Designing a minibinder for a small CPxCG-related zinc finger protein from Halobacteria

Target sequence: MACSACSEPTIAFLIPEEYREYAPVDTPAATLCTRCLTVDPEPDAVLEDPDFSRVSDAVPTSTHAAVPLALALDLASSLATNRAAIEDLLEAVERAGTDPLLAMDRLLADPEIDPQIDLERRRHQLEQFLY

Starting binder: SKEREELAEKIIFTLLYILDLIADNAKKAAKLKKEAKGNKKAYKLRKKLLSDVEENLENFRKYLEENKDILKEEHVEFFKAEYEQDLKTYKELQ

Structure prediction before any mutation:
Amino acid sequence: MACSACSEPTIAFLIPEEYREYAPVDTPAATLCTRCLTVDPEPDAVLEDPDFSRVSDAVPTSTHAAVPLALALDLASSLATNRAAIEDLLEAVERAGTDPLLAMDRLLADPEIDPQIDLERRRHQLEQFLY
Amino acid sequence: SKEREELAEKIIFTLLYILDLIADNAKKAAKLKKEAKGNKKAYKLRKKLLSDVEENLENFRKYLEENKDILKEEHVEFFKAEYEQDLKTYKELQ
Repeated sequence: MACSACSEPTIAFLIPEEYREYAPVDTPAATLCTRCLTVDPEPDAVLEDPDFSRVSDAVPTSTHAAVPLALALDLASSLATNRAAIEDLLEAVERAGTDPLLAMDRLLADPEIDPQIDLERRRHQLEQFLY
Repeated sequence: SKEREELAEKIIFTLLYILDLIADNAKKAAKLKKEAKGNKKAYKLRKKLLSDVEENLENFRKYLEENKDILKEEHVEFFKAEYEQDLKTYKELQ
């Protein structure tokens, strides 16, 4: 399936029930764009295990970290509106063993990643006001 | 005091919200640049978006100035730098 924002390939993943309120729509699955990191709803069942290495080596391989990270990055485009959700999701990333700010730094360093959001600026804002 | 800290937090997230609006509208205006050269509806939409960016830049500046005494100096300097960055982007998009 192609990304709604940039038409590049996407990967599909199931959204655990605990995070479904943080997805753009109430669907059981979503896609993550392999280039711009856009998260789109996926209404169909996801039959394959996601391979987050298709996005970047900077993304954790564990869905326990990768899924909440992907959702938090997507919500960061509206940081003020989504503050509480972002805090919850970043805490989940940390509990799964990944440092979210370090993951963002590694994504910024990956030349294959061209985020739809200004990730450098959002990372700076998150560090200043949520950490 | 707790009340002052809660007020400062509300001010910070209001400023962040205005920055969100500016970034979104500037991005949309940038995407419309080529289409606006040959499409009257796209041209008018792009001009509206840039006008909204200009209005929100002014709203941000005024709100920061009105509330800077409540904020920590480091936060005031952070938001001044954010303002200057967005002002530069706006000038480049015109």

All structures here are computed, so every effect on binding is a prediction rather than a measurement.

1. Binder E82, on helix 3, forms a salt bridge with target R121 and a hydrogen bond with target Q125. Is E82→R predicted to be good or bad for binding? Result: Very bad. The binder no longer docks convincingly, probably because a positive charge now faces the target's arginine.

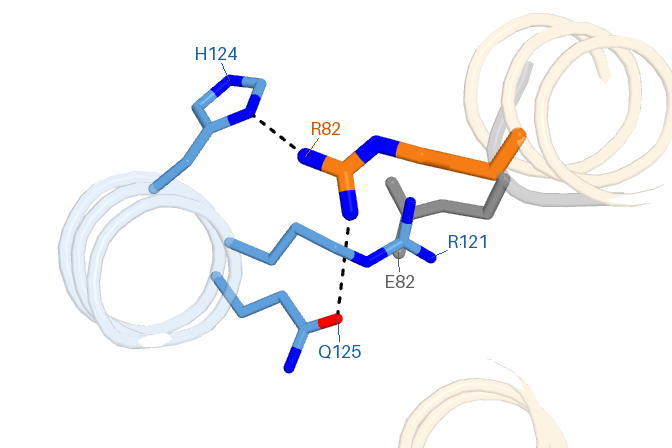
E82→R near target R121, H124 and Q125, with the old side chain gray, the new one orange and the target blue. These views use one predicted model apiece and draw its polar contacts as dashes; the description keeps to bonds found in a majority of the models.

2. Binder D20, on helix 1, touches target S78, hydrogen-bonds to the backbone of target L79 and A80, and pairs with target R122. Does D20→L leave predicted binding better or worse than in the starting design? Result: Far worse. No reliable complex emerges. Leucine is similar in size but can make neither the hydrogen bonds nor the salt bridge, which likely explains the loss.

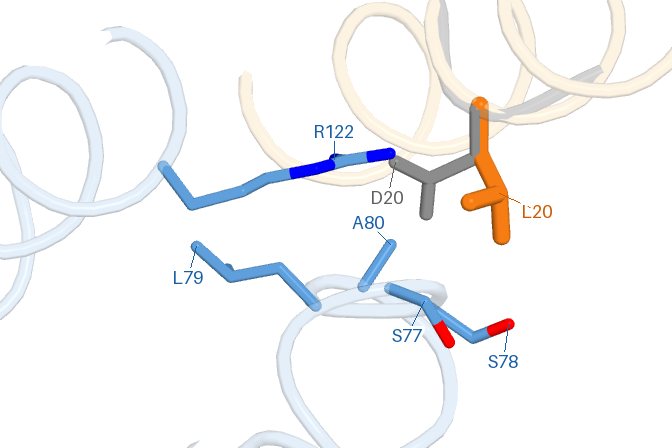
D20→L, laid onto the earlier design's pose, with target S77–A80 and R122.

3. Binder L19, on helix 1, only grazes target R121 and Q125. What is the net effect of L19→D on predicted binding? Result: A net loss. D19 gains a salt bridge with target R121, but binder D20 loses its backbone bonds to the target and binder F13 leaves target L130. The new pairing seems not to repay those losses.

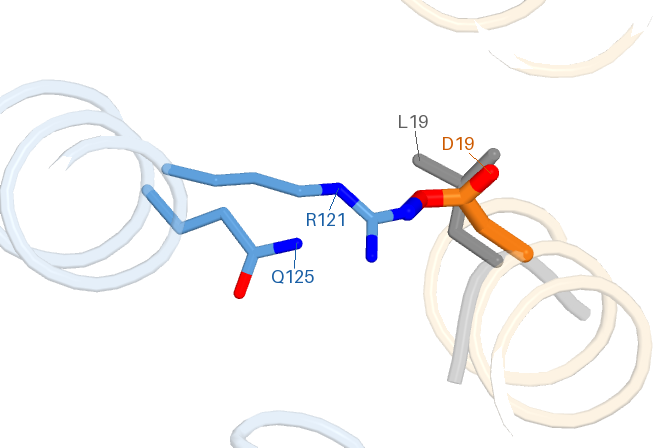
L19→D beside target R121 and Q125.

4. Binder D20 bridges the target's L79–A80 backbone and R122. What is the expected binding consequence of D20→E? Result: None. E20 keeps the backbone bonds and hydrogen-bonds to target S78, but gives up the R122 salt bridge. These changes may roughly cancel, and D20 stays.

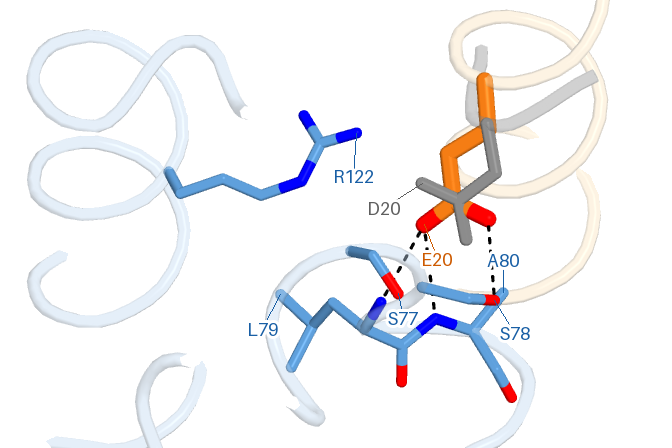
D20→E with target S77–A80 and R122.

5. Binder L16, on helix 1, rests against target Q125 and F129. Is L16→K good or bad for modeled binding? Result: Very bad. The binder's placement becomes uncertain. Burying a charge beside the target's aromatic ring is probably too costly.

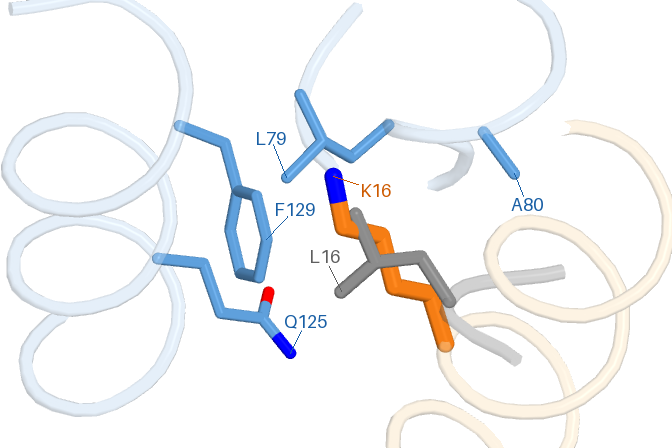
L16→K among target L79, A80, Q125 and F129.

6. Binder D20 offers a small carboxylate to the target's backbone and R122. Is binding predicted to be better or worse with D20→Y? Result: Far worse. The model finds no dependable fit. Tyrosine is bulky and uncharged, and its hydroxyl apparently cannot stand in for the acid.

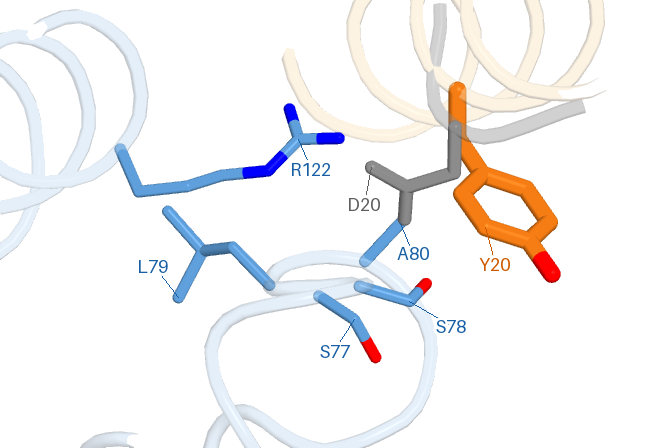
D20→Y with target S77–A80 and R122.

7. Binder D86, on helix 3, forms a salt bridge with target R121. What net effect is expected from D86→E? Result: A large net loss. The bridge survives, but binder D20 loses its bonds to the target backbone and binder F13 parts from target L130. The longer side chain may nudge the binder out of position, although the contacts do not fully explain so large a drop.

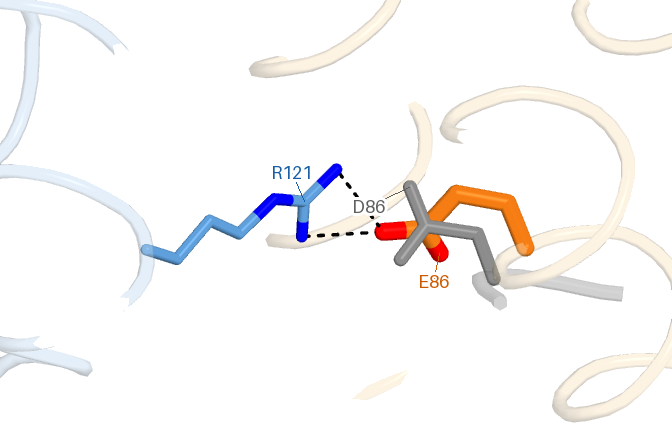
D86→E next to target R121.

8. Binder F79, on helix 3, lies against target F129. Which word sums up the predicted binding consequence of F79→Y? Result: Decline, and a steep one. No trustworthy binding arrangement remains. The added hydroxyl may be hard to accommodate in this nonpolar contact.

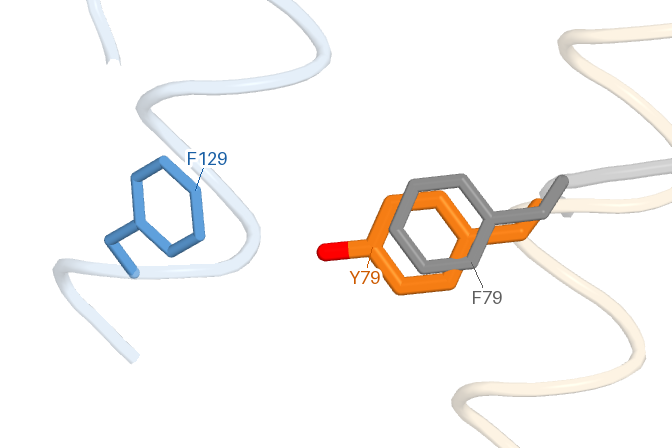
F79→Y beside target F129.

9. Binder I12, on helix 1, also touches target F129. Is I12→E expected to be good or bad for binding? Result: Bad. E12 still touches F129 and forms a salt bridge with target R83, but binder E9 loses its own bridge to that arginine. The design seems merely to trade bridges while putting a charge beside a hydrophobic patch.

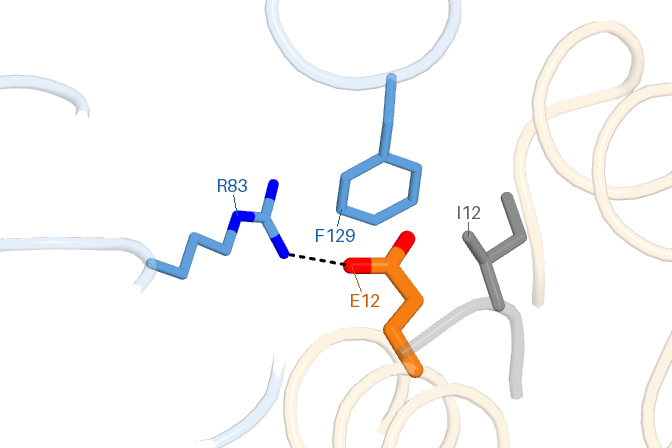
I12→E with target R83 and F129.

10. The negative charge of binder D20 sits opposite target R122. Does D20→K make predicted binding better or worse? Result: Far worse. The docking becomes unreliable. Lysine should repel R122 and cannot accept hydrogen bonds from backbone amides, so this site appears to need an acid.

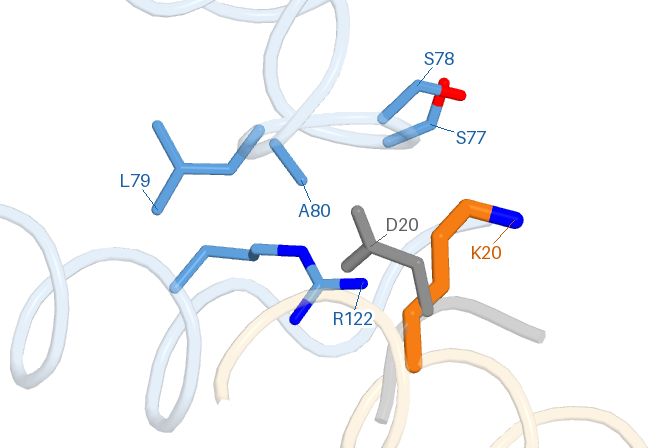
D20→K with target S77–A80 and R122.

11. Binder L16 contacts target Q125 and F129. What is the net effect of L16→I on modeled binding? Result: A net gain. I16 keeps F129 and exchanges Q125 for target L79 and A80. Unlike lysine it is nonpolar, and its branching near the backbone may suit this hydrophobic surface better than leucine's shape. This becomes the best design so far, and I16 is carried forward.

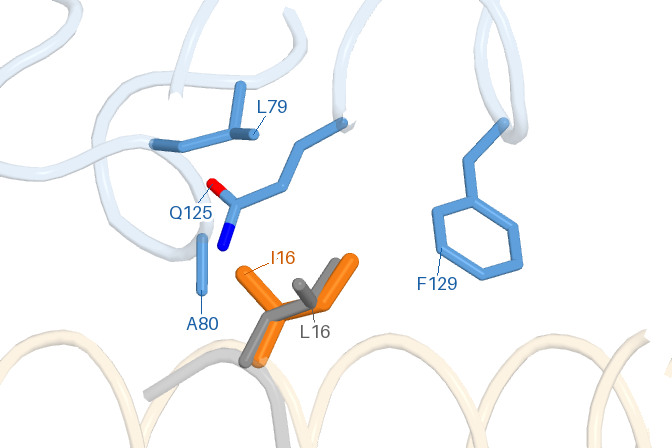
L16→I among target L79, A80, Q125 and F129.

12. Binder F13, on helix 1, now sits against target A80, R83 and L130. What does F13→Y mean for predicted binding? Result: Decline. Y13 retains A80 and R83 but loses L130. A polar tip on the ring probably suits that leucine poorly.

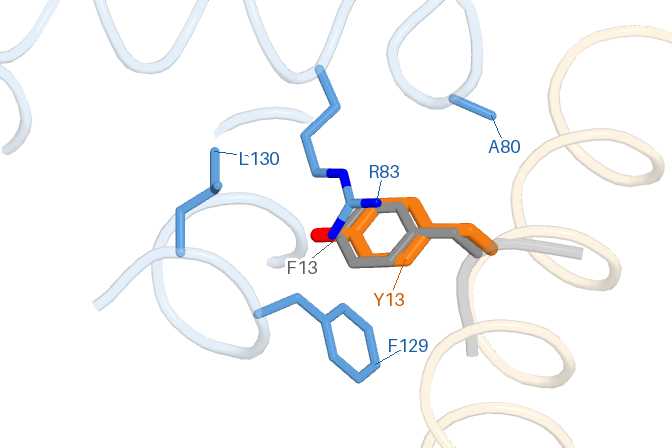
F13→Y with target A80, R83, F129 and L130.

13. Binder K27, on helix 1, hydrogen-bonds to the side chain and backbone of target Q116, in a loop. Is K27→R good or bad for predicted binding? Result: Neither. R27 only brushes target Q116 and I117, while binder K31 picks up a hydrogen bond to Q116, perhaps compensating. K27 is retained.

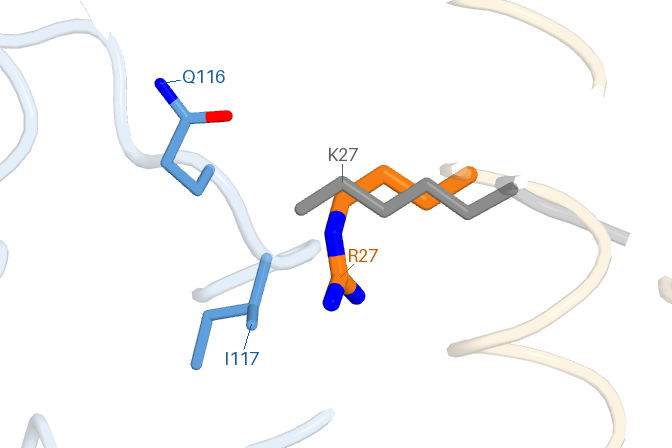
K27→R near target Q116 and I117.

14. Binder F13 covers target A80, R83 and L130. Is F13→W expected to bind better or worse than the best design so far? Result: Better. W13 keeps those contacts and reaches target L79 and F129, while binder E74 gains a hydrogen bond to target Q128. The broad indole likely covers more nonpolar surface without tyrosine's protruding hydroxyl. W13 joins I16 in the best design so far.

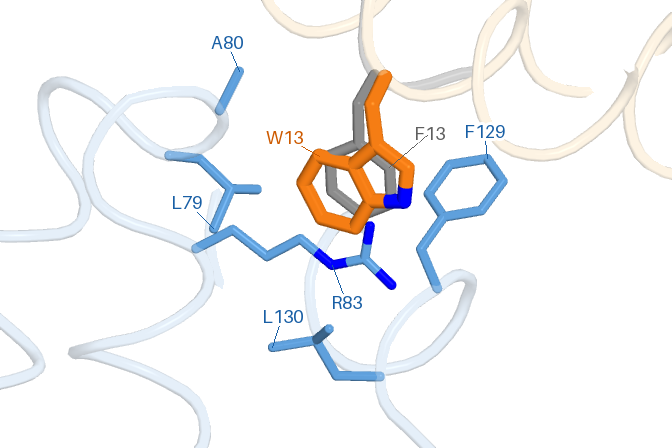
F13→W with target L79, A80, R83, F129 and L130.

15. With W13 and I16 in place, binder D20 touches target S78 and L79, bonds to the L79–A80 backbone and pairs with target R122. What is the predicted net effect of D20→E here? Result: A large net loss. E20 again keeps the backbone bonds and drops the salt bridge, but this time binder I16 leaves target L79 and binder H75 loses its hydrogen bond to target Q128. A mutation tolerated in design 4 is now costly, perhaps because the closer fit leaves less room for a longer acid.

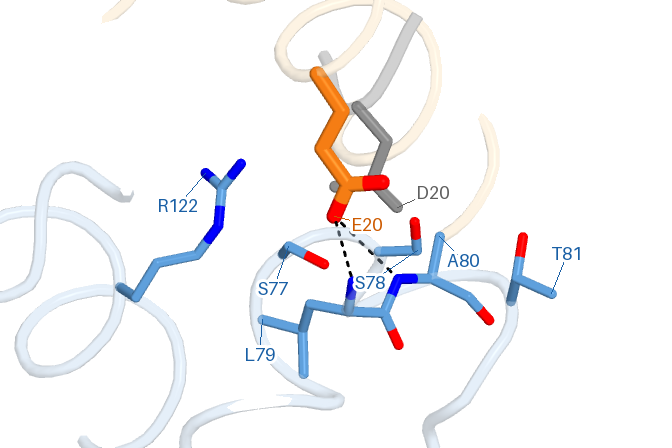
D20→E with target S77–T81 and R122.

16. Binder F79 still meets target F129. What verdict describes the expected binding consequence of F79→Y in the best design so far? Result: Decline. Y79 leaves F129 to touch and hydrogen-bond with target Q128, and binder W13 loses target L130. The drop is milder than in design 8, but both suggest that a purely nonpolar ring fits best.

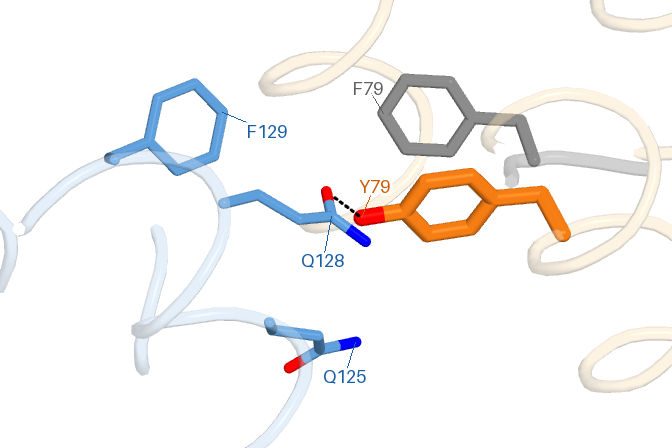
F79→Y with target Q125, Q128 and F129.

17. Binder F60, on helix 2, makes no lasting contact with the target. Is F60→A predicted to be good or bad for binding? Result: Good. A60 makes no steady contact either, yet helix 1 shifts its contacts. Binder I16 moves from target L79 and A80 to Q125, binder D20 presses against target R122, and the backbone of binder L19 hydrogen-bonds to target R121. Removing the ring may let the helices settle differently, but the cause is uncertain. A60 is added to the best design so far.

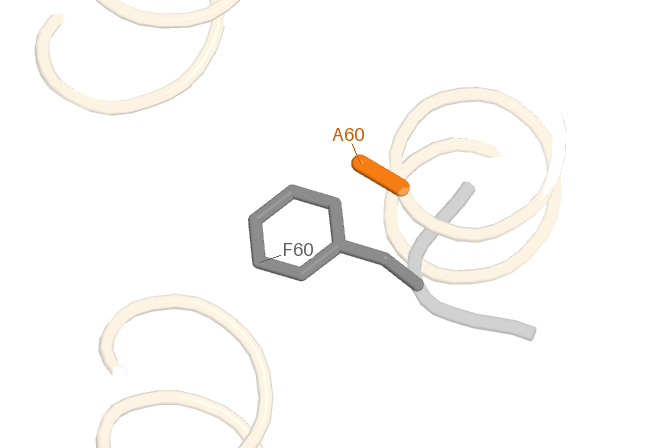
F60→A, with no target residue close enough to be drawn.

18. Binder L19 now engages target R121 through its backbone. Does L19→F leave modeled binding better or worse than in the best design so far? Result: Neither; it looks about equal. The backbone bond persists, though binder E82 no longer rests against target Q125. The side chain seems to contribute little directly, even if a charged one proved disruptive in design 3. L19 stays.

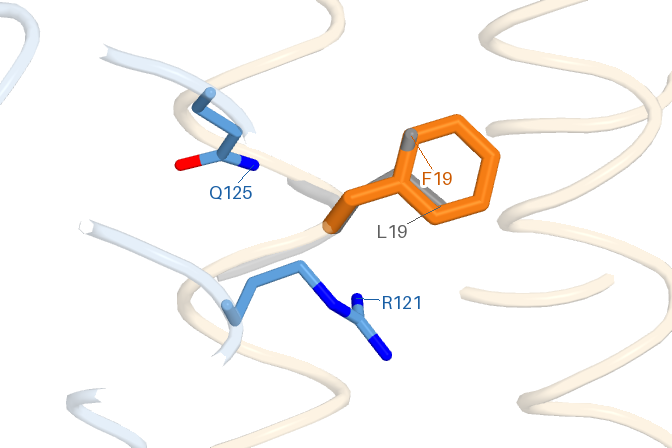
L19→F beside target R121 and Q125.

The best design overall is design 17, combining F13→W + L16→I + F60→A. It is predicted to bind far better than the starting design, and its interface is modeled with confidence.

Final binder: SKEREELAEKIIWTLIYILDLIADNAKKAAKLKKEAKGNKKAYKLRKKLLSDVEENLENARKYLEENKDILKEEHVEFFKAEYEQDLKTYKELQ

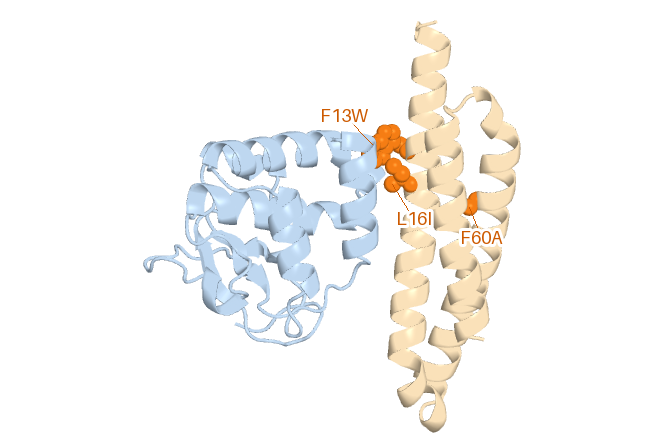
The final complex, with the target pale blue, the binder pale orange and the side chains that differ from the start as orange spheres.

The predictions favor a hydrophobic cluster around target F129, supplied by binder I12, W13, I16, F78 and F79. Position 13 does best with a broad aromatic ring that also covers target L79, A80, R83 and L130. Position 16 prefers isoleucine among the residues tried, and position 79 prefers phenylalanine to tyrosine.

Beside this cluster, they favor acids facing the target's arginines: binder D20 for target R122, and binder E82 and D86 for target R121. Length matters as well as charge, with aspartate the safer choice at 20 and 86. In the final model, binder D24 also pairs with target R122, and binder K27 and K31 pair with target D114, though these pairings were not tested directly. Away from the interface, alanine is favored over phenylalanine at binder position 60.

The models argue against charges at binder positions 12 and 16, an acid at 19, tyrosine at 13 or 79, losing the acid at 20, and reversing the charge at 82. A new salt bridge or hydrogen bond is not expected to help if it displaces the contacts already holding the binder in place.